The target was a GreA/GreB family elongation factor from Ramlibacter monticola: MGAQVFLVGDAGEPPTQVTLVYPQDADSASGRISVLSPLGASLFGLSVGETASWRAFGRVHSARIVSVLAKHANARGVAP

The starting antibody Fv was: VH: EVKLVESGGDLVKPGGSLKLSCAASGFTFSDIWMSWVRQTPDKRLEWVATINPDGSKKYYPDSVKGRFTISRDNAKNTLYLQIDSLKSEDTAIYFCARPLSAKRSAYWGQGTSVTVSS VL: DIVMTQSPATLSVTPGDRVSLSCRASQTINTLLHWYQQKSHESPRLLIKFASELMSGIPSRFSGSGSGSDFTLSINSVEPEDVGVYYCQNVLRYPLTFGGGTKLEIK

Backbone model:
């Protein structure tokens, strides 16, 4: 938890950063996304280069993972 | 086939104004963020503006902020750059650009030339 | 602002040479860097996205590597058609700054 993920969507927007957190720590205004949310759950277990897909508001959304920065290094169990 | 065609470049005096246009085709223009990038005579590249699909967000570097205004007309598939208070350092070729996205390659037009000279 | 520094400014080579072009960022940008090629009298073309991902249609002799602040564009066997100027670009955050370019030329 605490991993920072950089995402690229389909519209050419600049890469966005989200931080995966426990539900009680979620704050969408600061980009802190619950691991139980559709987006957060879709990112779990994915690697750089993979595409996350999630359903929200009756639509399917997708974004590609272009970088992952754990709480200062590889929070997903891979040591630097 | 993606096309971006810039126009409106001209020779102008310092302090003058120009409005550049970029006609877009071959993709759904209204869904896509768009940018302007310029290339100065010494071949340096400089990003100068970005706008989101509905025009509600606009971004500029400090070197042009307050003098340049990016805008778009989605009904006409046209991107604009209003350039005011022109300086000699604004002399450049101005490219209209579609940035890279998850599903689409980046694409740059052929550019339109702006020369600011006394 | 993130300053992008490219070296060398000019690289003169013989066809078949293996070459490396350097780009250094003044602050860490992870892998959020693009490489462009601009041939004479053309607009820039995206070669490599996100430091290492080769764009469709770009020859496999091109490759990119690096993360953080040090990045390399490599051409494992230069061909005459590769003549041009190569630019790196920060795409982490605004302003989206470019390096000064490396001119590749054939002897």

Every structure and binding outcome here came from prediction, and none from measurement.

## Variant 1

The first variant, with each chain numbered sequentially, was heavy K103D/light L32D, and it was predicted to weaken binding severely. In CDR-H3, heavy K103 had formed a salt bridge with target D10, while in CDR-L1, light L32 had rested against target F6 and P15. The variant could not be placed reliably. Either aspartate might have been responsible, one facing a like charge and the other a hydrophobic patch. The starting design remained the current lead.

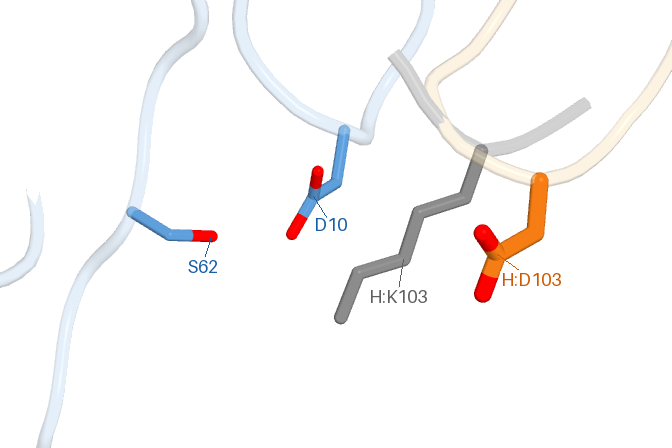
Heavy K103D laid onto the earlier pose, with the old side chain gray, the new one orange, and target D10 and S62 blue. In every panel, a dashed line is a polar contact in that particular model; the text follows the consensus of the predictions, so the two can differ.

## Variant 2

Light L32I alone was predicted to strengthen binding. Isoleucine kept target F6 and P15 and also reached V66, while nearby light N30 gained contact with target F6 and a hydrogen bond to S67. Moving the side chain's branch point apparently improved the fit while preserving its hydrophobic character. This became the current lead.

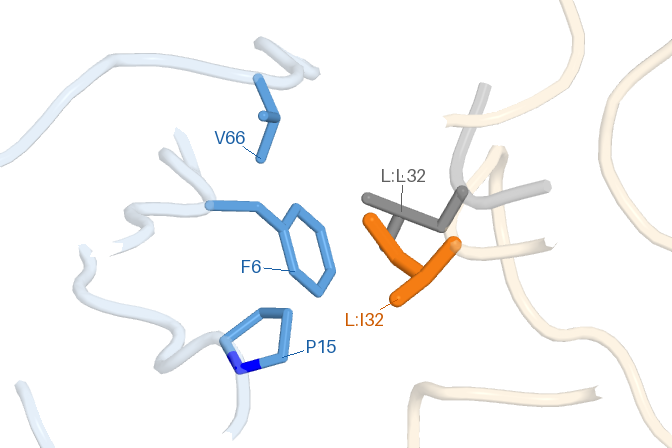
Light L32I beside target F6, P15 and V66.

## Variant 3

Heavy D31N, in CDR-H1, left predicted binding about the same. Aspartate and asparagine both only grazed target A11, so the charge at this peripheral position probably mattered little. The mutation was not kept.

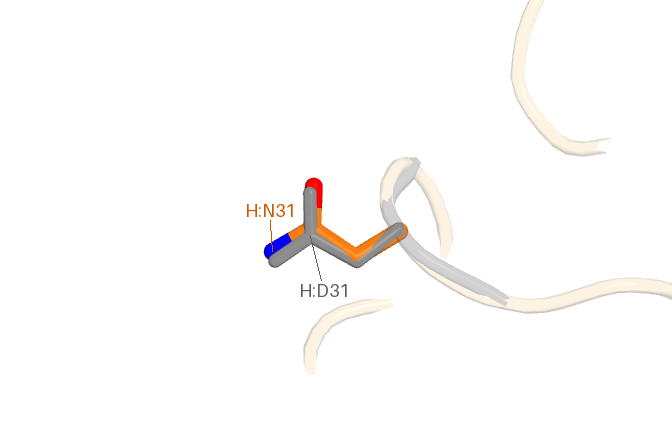
Heavy D31N, with no target residue close enough to draw.

## Variant 4

Next came heavy S101T/light I32A, predicted to weaken binding sharply. In CDR-H3, serine had hydrogen-bonded to the backbone of target D10; threonine touched D10 and A11 but missed that bond, despite having its own hydroxyl. Light A32 reached only target F6, giving up P15 and V66, and light N30 lost F6. Either mutation could have done the damage, and both were dropped.

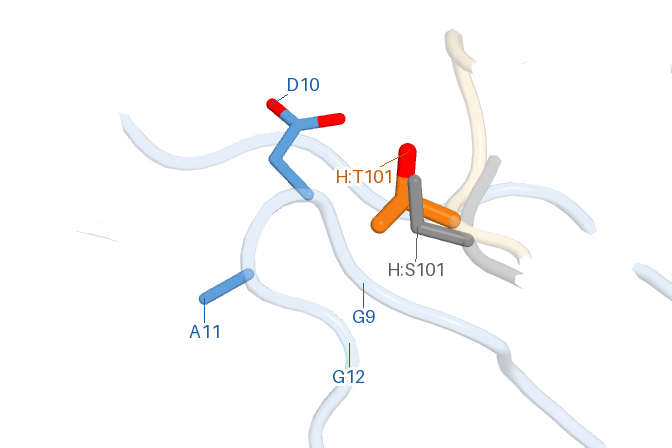
Heavy S101T against the target loop from G9 to G12.

## Variant 5

Heavy S101F was predicted to weaken binding and was set aside. The ring met target A11 but had no hydroxyl for the D10 backbone. The neighbors suffered too: heavy A102 and R104 lost their hydrogen bonds to the backbones of target G9 and D10, and heavy K103 no longer lay against D10. The bulk had probably displaced this stretch of CDR-H3.

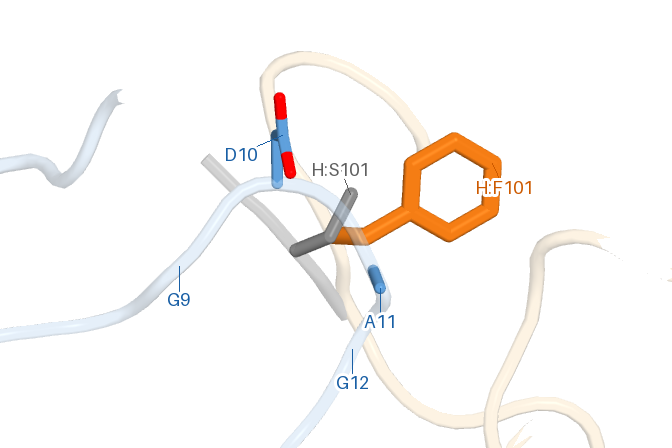
Heavy S101F near target G9, D10, A11 and G12.

## Variant 6

With heavy A102K, predicted binding hardly moved. Lysine preserved alanine's backbone hydrogen bond with target G9, stretched along G9, D10, A63 and R64, and hydrogen-bonded to S62. Those added contacts did not explain the flat result, and the current lead stayed.

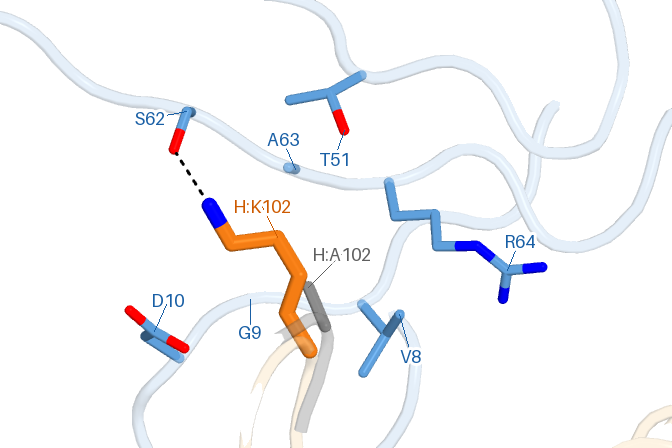
Heavy A102K among target G9, D10, S62, A63 and R64.

## Variant 7

Heavy W33S/A102V made little difference to predicted binding and was not retained. In CDR-H1, tryptophan had covered target A11 through P14. Serine gave up that coverage, but kept the backbone hydrogen bond with A11 and added a side-chain bond to its backbone. Valine kept the bond to target G9 and pressed against G9 and A63, while heavy P53 reached target A11. However, heavy S101, K103 and R104 lost contacts with target D10. Gains and losses may have cancelled.

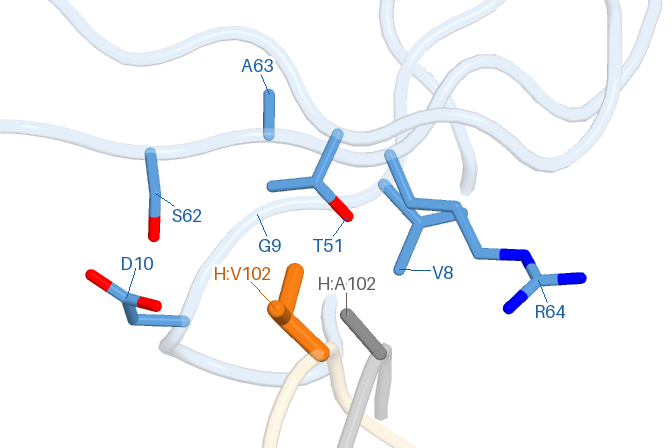
Heavy A102V facing target V8 to D10 and S62 to R64.

## Variant 8

Heavy D31M/A102Y was predicted to leave binding essentially unchanged. Methionine, like aspartate, merely brushed target A11. Tyrosine spread over target V8 to D10 and S62 to R64, hydrogen-bonding to S62 and keeping the backbone bond with G9. Heavy 102 thus seemed to contribute mainly through its backbone. Neither mutation went forward.

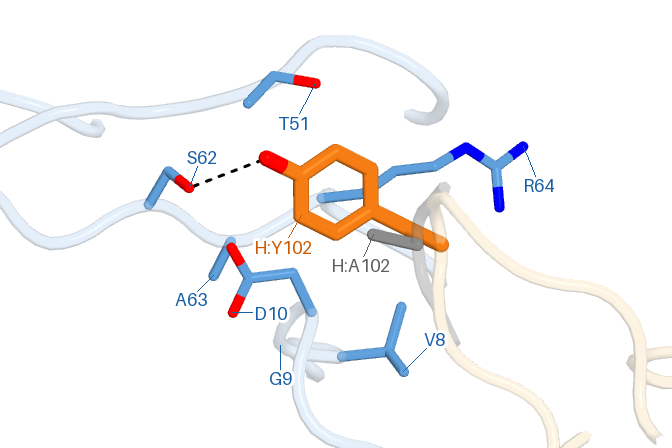
Heavy A102Y alongside target V8 to D10 and S62 to R64.

## Variant 9

The pair heavy W33Y/L100Y was predicted to strengthen binding and became the current lead. Heavy Y33 kept the backbone bond with target A11 and covered A11 to E13, though no longer P14. In CDR-H3, heavy Y100 skimmed target G12, as leucine had, and now also R64. Elsewhere, light F50 gained target P15, and heavy R104 lost its bond to target D10. The smaller ring at heavy 33 may have let the interface settle, but the contacts gave no clear explanation, and neither mutation was tried alone.

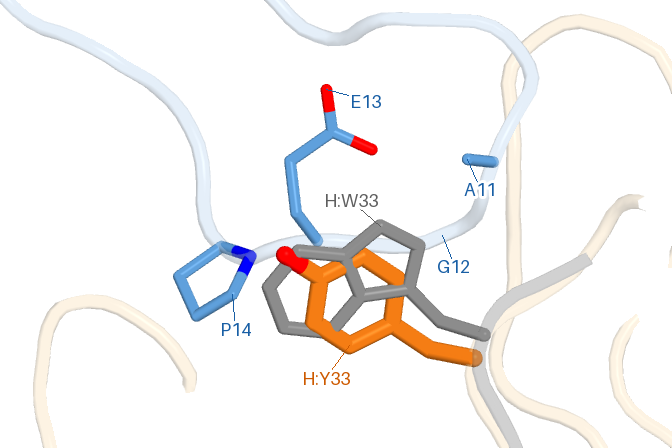
Heavy W33Y beside target A11, G12, E13 and P14.

## Variant 10

Heavy I32E/K103R was predicted to weaken binding greatly. Heavy I32 had leaned on target A11, and heavy K103 had paired with target D10; afterward, no dependable arrangement emerged. Glutamate may have been repelled by this acidic target loop, or arginine, though still positive, may have fitted poorly. Both were discarded.

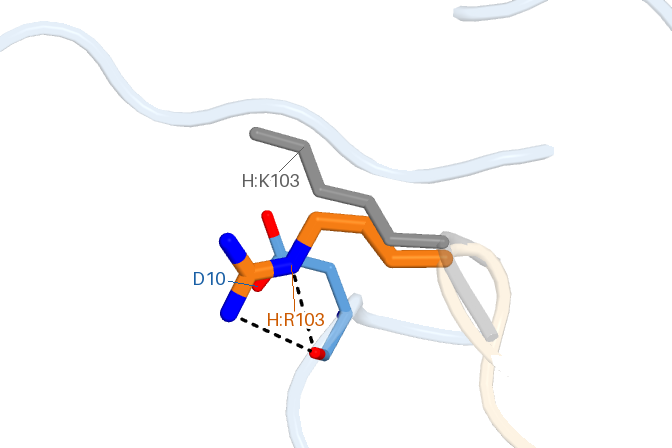
Heavy K103R next to target D10.

## Variant 11

Together, heavy I32V/light T31V were predicted to strengthen binding. The shorter heavy V32 drew back to a faint contact with target A11, and light V31, like threonine, only grazed target V66 and S67. The gains appeared in CDR-H3, where heavy S101 reached target A11 and heavy A102 reached target V8. That suggested an indirect improvement in fit, from either mutation or both. This was now the current lead.

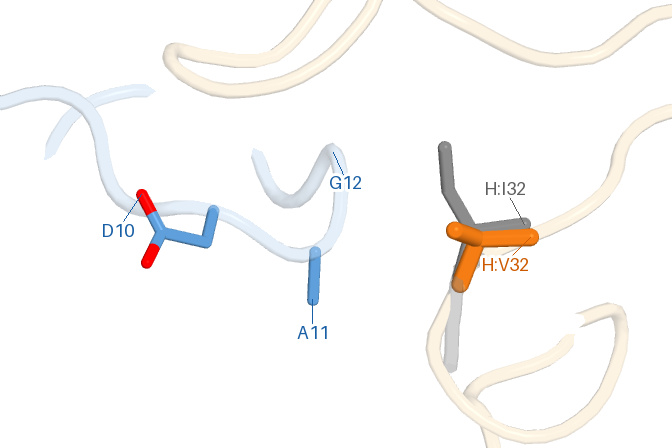
Heavy I32V near target D10, A11 and G12.

## Variant 12

Heavy D31F/Y33R was predicted to weaken binding, so the current lead stood. Phenylalanine stayed at the fringe, near target D10 and A11. Arginine held on to target A11 but traded the ring's contact with G12 and E13 for hydrogen bonds to their backbones. Heavy P99 shifted from target G12 to E13, and heavy P53 and Y100 gained target A11 and V8, respectively. Heavy S101, however, lost its hold on target D10, which may have helped outweigh those gains.

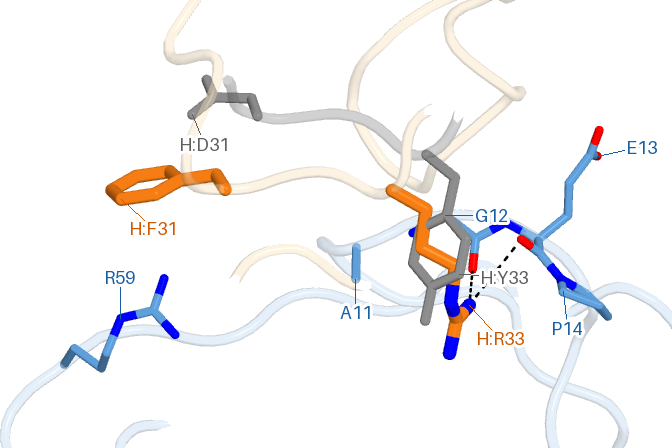
Heavy D31F/Y33R with target A11 to P14 and R59.

## Variant 13

Back in CDR-L1, light N30R/I32M was predicted to weaken binding. Arginine kept target F6 but lost asparagine's hydrogen bond to S67. Methionine kept target F6 and P15 and added V66, which isoleucine by then no longer reached, while light F50 lost target P15. The longer, more flexible side chains perhaps fitted this patch less neatly, and neither was kept.

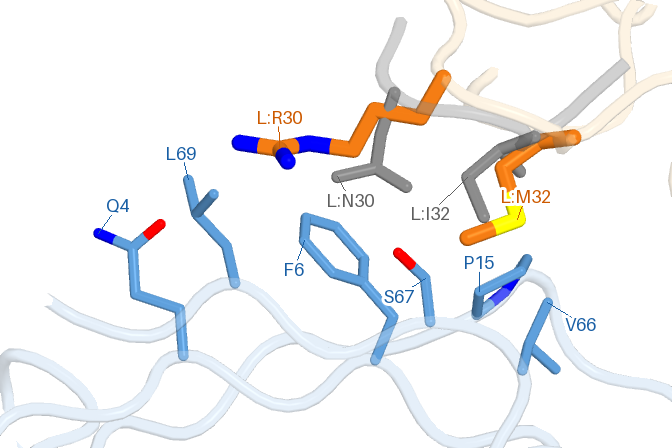
Light N30R/I32M around target F6, P15, V66 and S67.

## Variant 14

On its own, light I32K was predicted to weaken binding drastically. Isoleucine had nestled against target F6 and P15, whereas the lysine variant could not be positioned with confidence. Burying a charge against those nonpolar rings was probably costly, a reading consistent with the earlier aspartate. The current lead was unchanged.

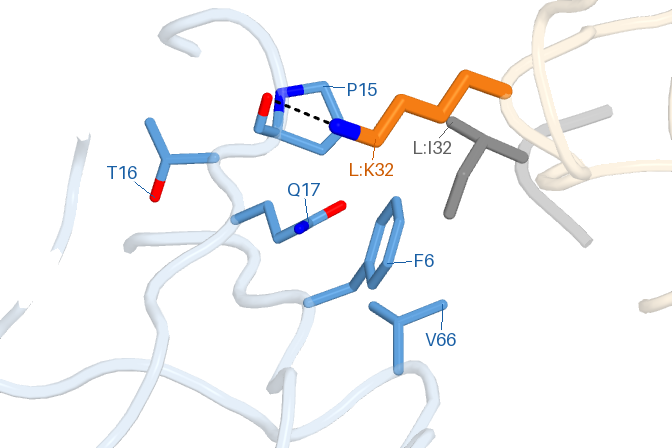
Light I32K near target F6, P15 and V66.

## Variant 15

Heavy S101F, made again on the current lead, was predicted to weaken binding by a wide margin. Phenylalanine touched target D10 but lost serine's hydrogen bond there, along with A11. Heavy A102 came away from target V8 and G9, and heavy K103 from target D10. Once more, a large ring seemed to pry the loops apart, and it was dropped.

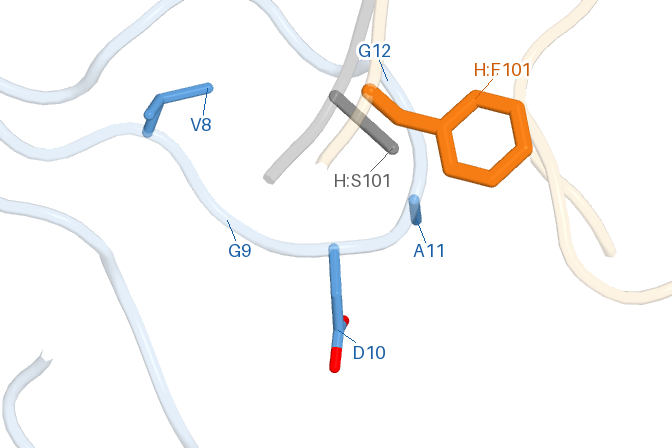
Heavy S101F against target V8 through G12.

## The final design and what the predictions favored

The best design overall was variant 11, carrying heavy I32V/W33Y/L100Y and light T31V/L32I: VH: EVKLVESGGDLVKPGGSLKLSCAASGFTFSDVYMSWVRQTPDKRLEWVATINPDGSKKYYPDSVKGRFTISRDNAKNTLYLQIDSLKSEDTAIYFCARPYSAKRSAYWGQGTSVTVSS VL: DIVMTQSPATLSVTPGDRVSLSCRASQTINVILHWYQQKSHESPRLLIKFASELMSGIPSRFSGSGSGSDFTLSINSVEPEDVGVYYCQNVLRYPLTFGGGTKLEIK

It was predicted to bind far more strongly than the starting antibody, although confidence in its modelled interface was only moderate.

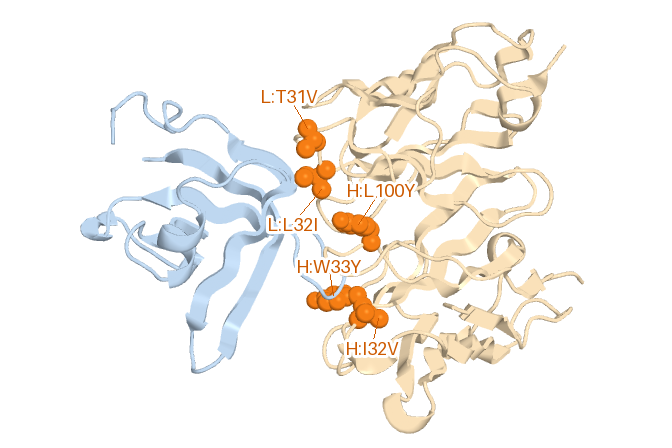
The final complex, with the target pale blue, the binder pale orange and the mutated side chains as orange spheres.

So what did this target want? Along its loop from G9 to E13, the predictions favored a close fit to the backbone: a small serine at heavy 101 bonding to target D10, with the backbones of heavy 102 and 33 bonding to target G9 and A11. Lysine at heavy 103 remained beside target D10, though the final model lacked their salt bridge. Tyrosines at heavy 33 and 100 were favored as a pair, as were valines at heavy 32 and light 31. Heavy 31 and 102 tolerated other side chains without evident benefit.

At the hydrophobic patch of target F6, V8, P15 and V66, the predictions favored isoleucine at light 32, supported by the aromatic light F50 and by light N30 bonding to target S67. Above all, they argued against charge at light 32 and bulk at heavy 101. Less certainly, since these came in paired mutations, they also disfavored a tiny side chain at light 32, long ones at light 30 and 32, and acidic residues facing the target's acidic loop.